Q: The target is vacuolar protein sorting-associated protein 35 from a flowering plant, and the binder is a nanobody.

Target sequence: MNVFGVENRDTLTHKATGYSAKLLKKPDQCRAVYACSHLFWVDEQDGTKDGERVLLCLKRALRIANAAQQMANATRGSSGPVILFIEILNKYIYFFEKGNPQITSSVLQGLIELIKTEMQSDSTSDPSADAFLASTLRYIQFQKQKGGVMGEKYEPIKV

Starting nanobody: EVQLVESGGGLVQPGGSLRLSCAASGFDIFVSRMAWFRQAPGKEREGVSGISARRGTTYYADSVKGRFTISSDNAKNTVYLQMNSLRPEDTAVYYCARYKEPDYYGLRPSDMAYWGKGTLVTVSS

The predicted pose of the binder on its target:
């Protein structure tokens, strides 16, 4: 499972996060960082499932996305990269469905409300972000209506 | 599964300082708006301070401006209230709370969705 006994997934993730933060523009840094979540949760037999490290990656991505949004908000006529928050929300949803105990319906609700607020206050529209959020919310509503174990997980979320 | 656990309360002399902590679990304080409230004996619960970690904004009741500082440590999912120049009238049970809405910053108890159990602060000689 570990190829190198001295180097582990924590060390590799830390180095990858450090490199992406130094070398990439904010959107690419964000995407690189949230992709690191998959180093700590592999949906395979005998795969690692470190819910805390997953959440750490996703939280770091949120801080990067927020920094990019704040930079855009300070620039007149610039649309913020709100799509990054929606990408991160979808990553949260993935691990939520896989049973990561650190990711609850309350966490998802908080992200959904944040995204709605950012899109309402943005002075310019982003049709791609609108479509992506709408698709995500339709998916959640469909899961609620479908019922079963997954529907019950989504039941507390208001879309 | 949402929990807010306050700590750091105690007995302190007038003019002294205390730092309260609120450890949150079941949600991410970075994407939430958090507040401190307090309730003195025989009085209604009143708002003290609020924070949005994501926006970098803070809000204070007039009675504590300049003396109290709200802050957060997102890595620890913890909110703090640094209380300086304490007065006897600051004596109260202090509560950590999470807003219903992430961008609302009023200090009414009805704006809060979740409450901690509270921590007692007593300011007396």
């Amino acid at each position: 499972m570990n190829v190198f006994g001295v180097e582990n997934r924590d060390t590799l993730t830390h180095k990858a996060t450090g490199y992406s933060a130094k070398l990439l523009k904010k959107p690419d840094q964000c995407r690189a960082v949230y992709a690191c979540s998959h180093l700590f949760w592999v949906d395979e037999q005998d795969g690692t499932k470190d819910g805390e490290r997953v959440l750490l990656c996703l939280k770091r991505a949120l801080r990067i996305a927020n920094a990019a949004q704040q930079m855009a908000n300070a620039t007149r006529g610039s649309s913020g990269p709100v799509i990054l928050f929606i990408e991160i929300l979808n990553k949260y949803i993935y691990f939520f469905e896989k049973g990561n105990p650190q990711i609850t319906s309350s966490v998802l609700q908080g992200l959904i409300e944040l995204i709605k607020t950012e899109m309402q206050s943005d002075s310019t529209s982003d049709p791609s972000a609108d479509a992506f959020l709408a698709s995500t919310l339709r998916y959640i509503q469909f899961q609620k209506q479908k019922g079963g174990v997954m529907g019950e997980k989504y039941e507390p979320i208001k879309v | 599964e949402v929990q807010l656990v306050e700590s750091g309360g105690g007995l302190v002399q007038p003019g002294g300082s205390l730092r309260l902590s609120c450890a949150a679990s079941g949600f991410d304080i970075f994407v939430s708006r958090m507040a401190w409230f307090r309730q003195a004996p025989g009085k209604e619960r009143e708002g003290v301070s609020g924070i949005s970690a994501r926006r970098g904004t803070t809000y204070y009741a007039d009675s504590v401006k300049g003396r109290f500082t709200i802050s957060s440590d997102n890595a620890k999912n913890t909110v703090y209230l640094q209380m300086n120049s304490l007065r006897p009238e600051d004596t109260a049970v202090y509560y950590c709370a999470r807003y219903k809405e992430p961008d609302y910053y009023g200090l009414r108890p009805s704006d809060m969705a979740y409450w901690g159990k509270g921590t007692l602060v007593t300011v007396s000689s």

How does this design sit on the target?

A: It has no reliable placement. All structures and binding outcomes here are computed predictions, not experimental measurements. Residues are numbered sequentially along each chain, not by an antibody scheme, and each candidate is compared with the baseline, the best design so far.

Q: What does R to N at position 54, in CDR2, do?

A: Predicted affinity decreases, so R54 stays. A long, positive side chain becomes short and neutral, but neither design docks clearly enough to show why that matters.

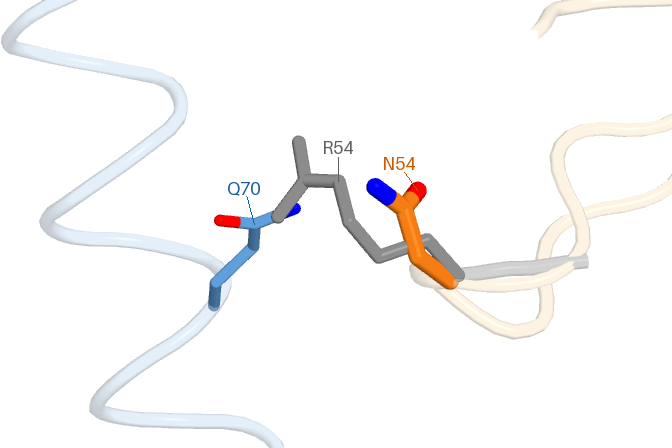
R to N at position 54 near target Q70, with the old binder overlaid on the new pose, the old side chain gray, the new orange and the target blue. Only one of the repeated predictions is pictured each time, with dashes for its possible hydrogen bonds; the text goes by what most predictions agree on, which may be fewer bonds.

Q: And D to S at position 28, in CDR1?

A: Predicted binding is weaker, and D28 is kept. The mutation removes a negative charge, but again there are no dependable contacts to interpret.

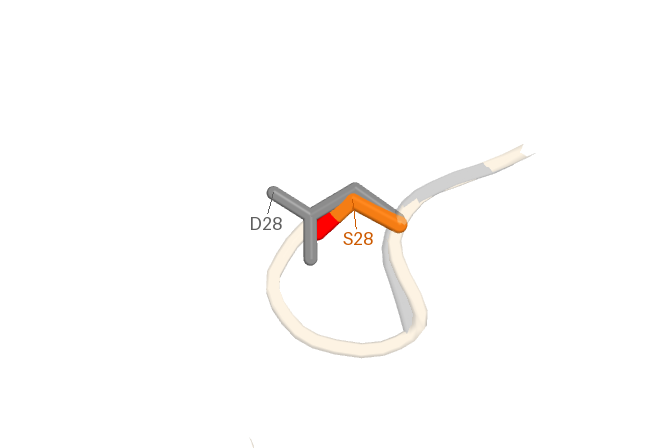
D to S at position 28, with the old binder overlaid on the new pose.

Q: What about F to L at position 27, next door?

A: Predicted affinity increases, making this the baseline. The nanobody now adopts a credible pose, with its smaller L27 just grazing target V107. So faint a contact hardly explains the gain.

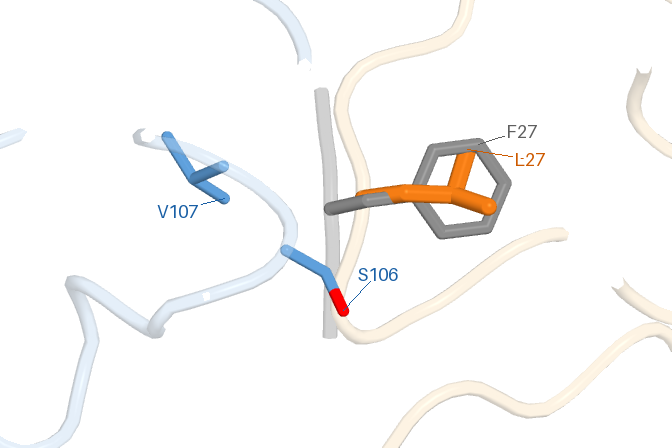
F to L at position 27, with target S106 and V107.

Q: Suppose R to Y at position 55, in CDR2, comes with D to S at position 103, in CDR3?

A: The pair is predicted to be damaging and is dropped. In the baseline, binder R55 forms a salt bridge with target E118, while binder D103 rests against target T117 and hydrogen-bonds to it. The candidate has no reliable pose. Tyrosine lacks the positive charge and serine has less reach, so either mutation could be responsible.

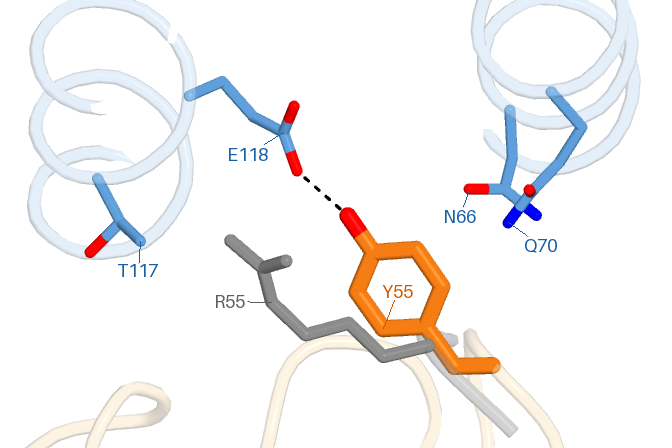
R to Y at position 55, with target N66, Q70, T117 and E118.

Q: How does E to D at position 101, in CDR3, fare?

A: It is predicted to destabilize the complex, so E101 remains. That residue lies near target E113, a like charge. Aspartate shortens the side chain but stays negative, and the placement becomes uncertain, for reasons the contacts do not reveal.

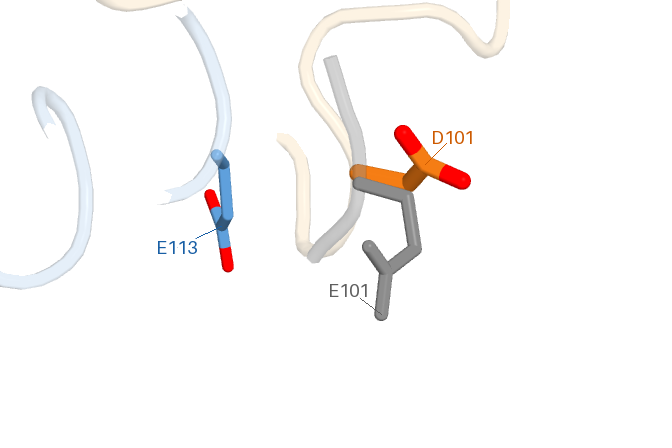
E to D at position 101, with target E113.

Q: In CDR1, what about F to Y at position 30 with V to M at position 31?

A: Predicted binding is much weaker, and neither is kept. Binder F30 lies against target R63 and N66, and binder V31 against target L114. With an added hydroxyl at one position and a longer, flexible chain at the other, no clear pose remains. The fit may be tight here, but the two effects cannot be separated.

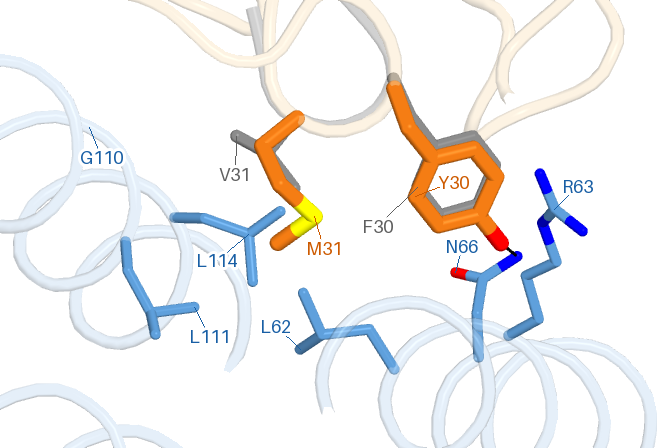
F to Y at position 30 and V to M at position 31, with target L62, R63, N66 and L114.

Q: And F to E at position 30 alone?

A: Predicted affinity decreases sharply, so F30 stays. Glutamate might seem a partner for target R63, yet the nanobody loses its defined placement. This suggests the site favors a broad nonpolar ring against target R63 and N66 over a complementary charge.

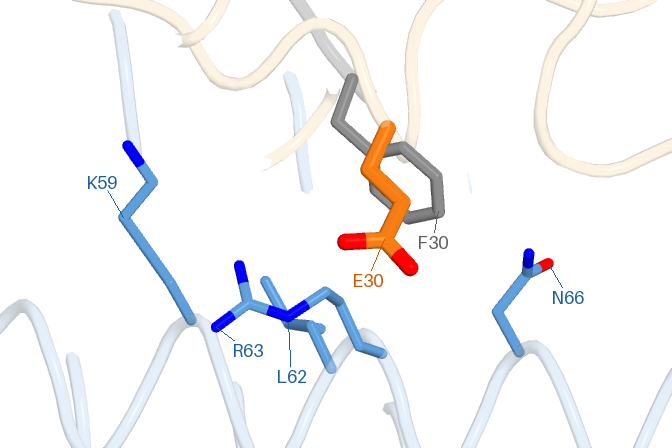
F to E at position 30, with target K59, L62, R63 and N66.

Q: What happens with V to I at position 31?

A: The mutation is predicted to be advantageous and joins the baseline. Valine contacts target L114, while isoleucine also reaches target G110. Glycine has no side chain, so the extra carbon plausibly fills a hollow on the helix while preserving valine's branched shape.

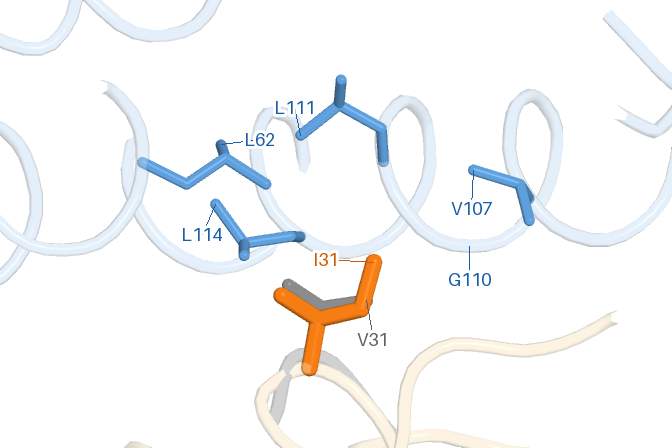
V to I at position 31, with target L62, V107, G110, L111 and L114.

Q: How about D to N at position 28 with R to I at position 54?

A: Together they are predicted to destabilize the complex severely, and the baseline holds. Binder D28 only brushes target K59 and L62. Binder R54 does much more: it lies against target N66 and L114, hydrogen-bonds to N66, including through backbone, and forms a salt bridge with target E118. The candidate cannot be placed reliably. Losing arginine's polar contacts is the likelier cause, though neither mutation is isolated.

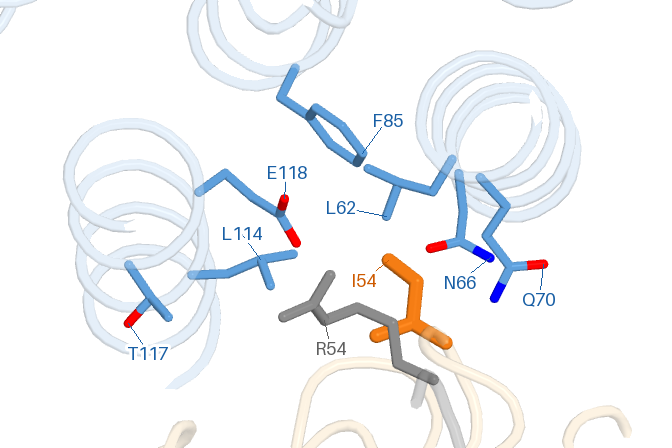
R to I at position 54, with target N66, Q70, L114 and E118.

Q: What comes of S to F at position 32, in CDR1, with P to L at position 102, in CDR3?

A: Predicted binding is stronger, and both carry forward. Binder S32 has no consistent partner, whereas F32 settles against target G110. Binder L102 keeps proline's contact with target E113 and adds target L114.

Elsewhere, binder F30 and I31 gain contact with target L62, and framework N74 gains a backbone hydrogen bond to target K59. Binder G26 loses its backbone hydrogen bond to target T104, and binder R54 loses packing and a hydrogen bond with target N66. Broader hydrophobic coverage may outweigh those losses, but the credit belongs to the pair.

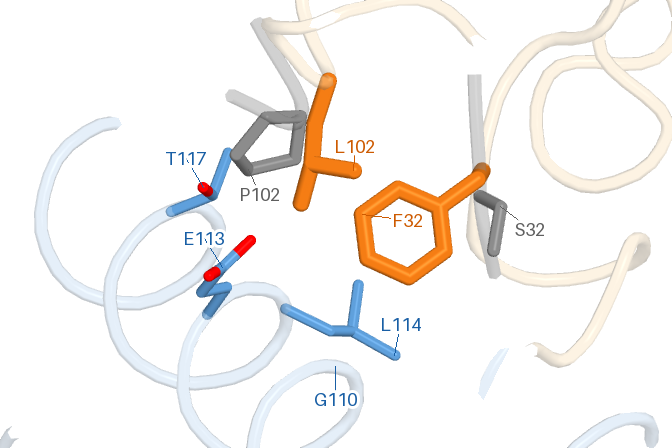
S to F at position 32 and P to L at position 102, with target G110, E113, L114 and T117.

Q: And D to L at position 28 with I to P at position 31?

A: Predicted affinity decreases, so both are discarded. Binder L28 rests on target K59 and V107, where aspartate only skims the surface, and backbone hydrogen bonds form from binder G26 to target T104 and binder A75 to target K59. However, binder I31 contacts target L62, G110, L111 and L114, and proline retains only L114. Binder L102 also loses target E113. Thinner packing at position 31 is a plausible cause, though not an isolated one.

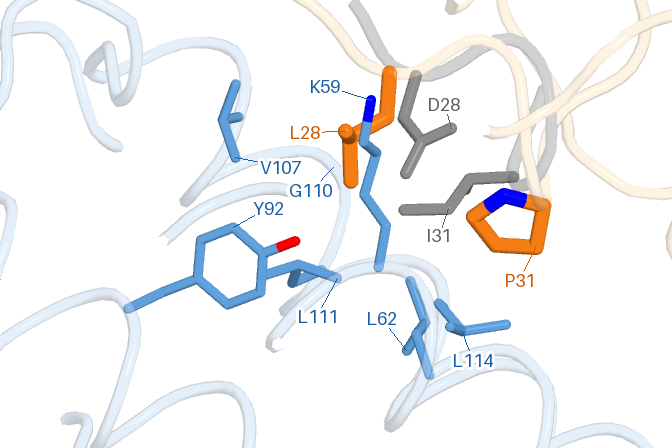
D to L at position 28 and I to P at position 31, with target K59, L62, V107, G110 and L114.

Q: What does L to F at position 27, restoring the original residue, do?

A: It is predicted to stabilize the complex and enters the baseline. Neither side chain touches the target consistently, but neighboring binder G26 gains a backbone hydrogen bond to target S106. Since leucine is favored in the earlier background, position 27 may act through loop shape, in a way that depends on the surrounding residues.

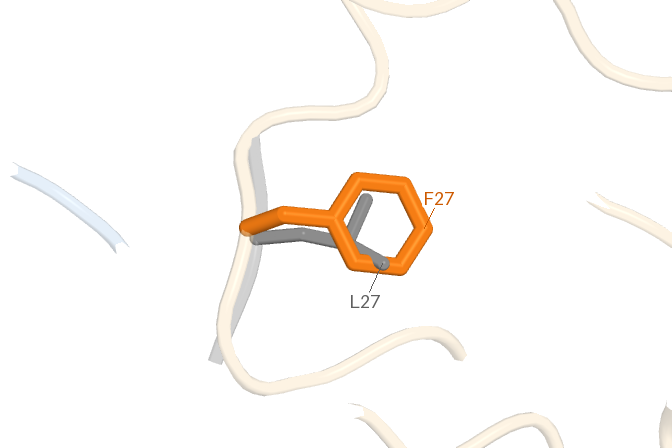
L to F at position 27 of the binder.

Q: What about T to S at position 57, in CDR2?

A: Predicted binding is essentially unchanged, and the baseline keeps T57. Neither residue holds a contact with the target, which may be why removing a methyl group matters little.

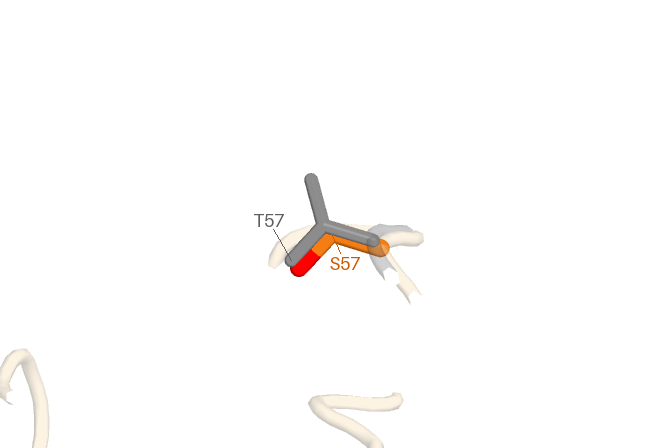
T to S at position 57 of the binder.

Q: Suppose F to Y at position 30 is paired with R to K at position 55?

A: Predicted binding is weaker, so neither is adopted. Binder Y30 preserves the ring's contacts with target L62, R63 and N66 and adds a hydrogen bond to N66. Binder K55 still hydrogen-bonds to target Q70, but lacks arginine's packing there and its salt bridge with target E118. That loss could explain the result, although tyrosine appears only in candidates that fare worse and may contribute too.

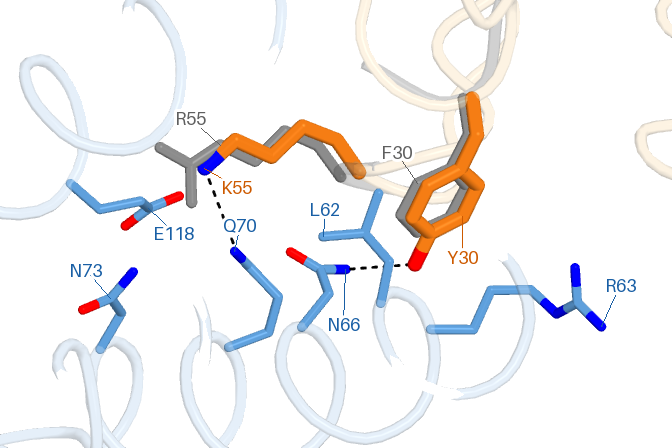
F to Y at position 30 and R to K at position 55, with target L62, R63, N66, Q70 and E118.

Q: And Y to S at position 104, in CDR3?

A: It is predicted to be tolerated, with no clear gain, so Y104 stays. Neither side chain engages the target steadily, suggesting the ring adds little to the interface.

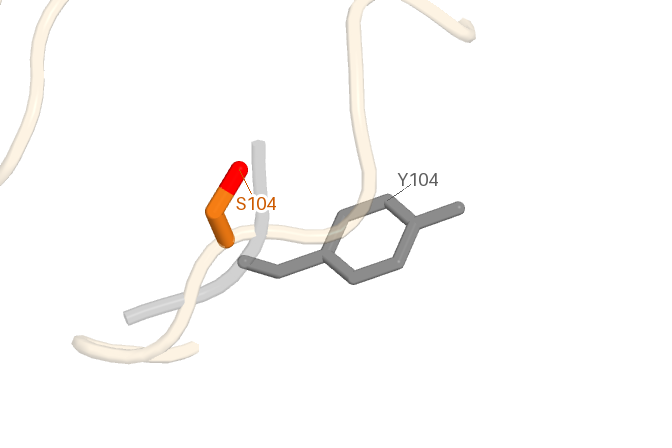
Y to S at position 104 of the binder.

Q: Which design is best overall?

A: The one carrying V to I at position 31, S to F at position 32 and P to L at position 102. Its predicted binding is much stronger than the starting design's, with moderate confidence in the modelled interface.

Final nanobody: EVQLVESGGGLVQPGGSLRLSCAASGFDIFIFRMAWFRQAPGKEREGVSGISARRGTTYYADSVKGRFTISSDNAKNTVYLQMNSLRPEDTAVYYCARYKELDYYGLRPSDMAYWGKGTLVTVSS

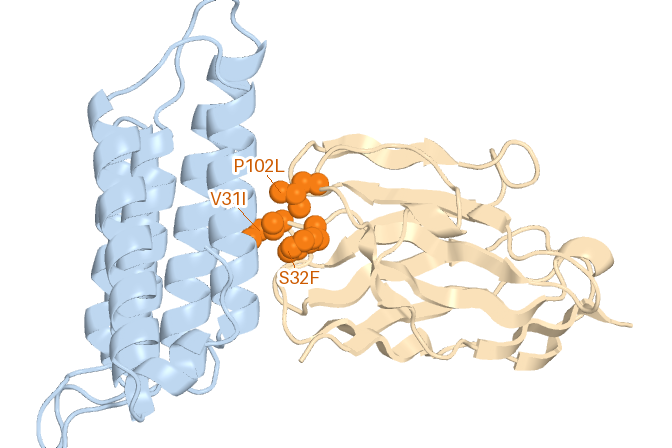
The final complex, with the target pale blue, the binder pale orange and side chains that differ from the start as orange spheres.

Q: What does this target want from a binder?

A: The predictions favor hydrophobic cover over its helices. That means phenylalanine at binder position 30 against target L62, R63 and N66, and branched isoleucine at 31 against target L62, G110 and L114. Binder F32 and L102, favored as a pair, spread that cover across target G110, L114 and T117.

Beside this patch, they favor arginines at binder positions 54 and 55, both pairing with target E118 and contacting target N66 and Q70 respectively. Backbone hydrogen bonds from binder G26 to target S106 and binder N74 to target K59 complete the interface.

They argue against a negative charge at binder position 30, shortening E101, and the candidates that replace D28 or either arginine, put tyrosine at 30, or put methionine or proline at 31, though much of that evidence comes from paired mutations.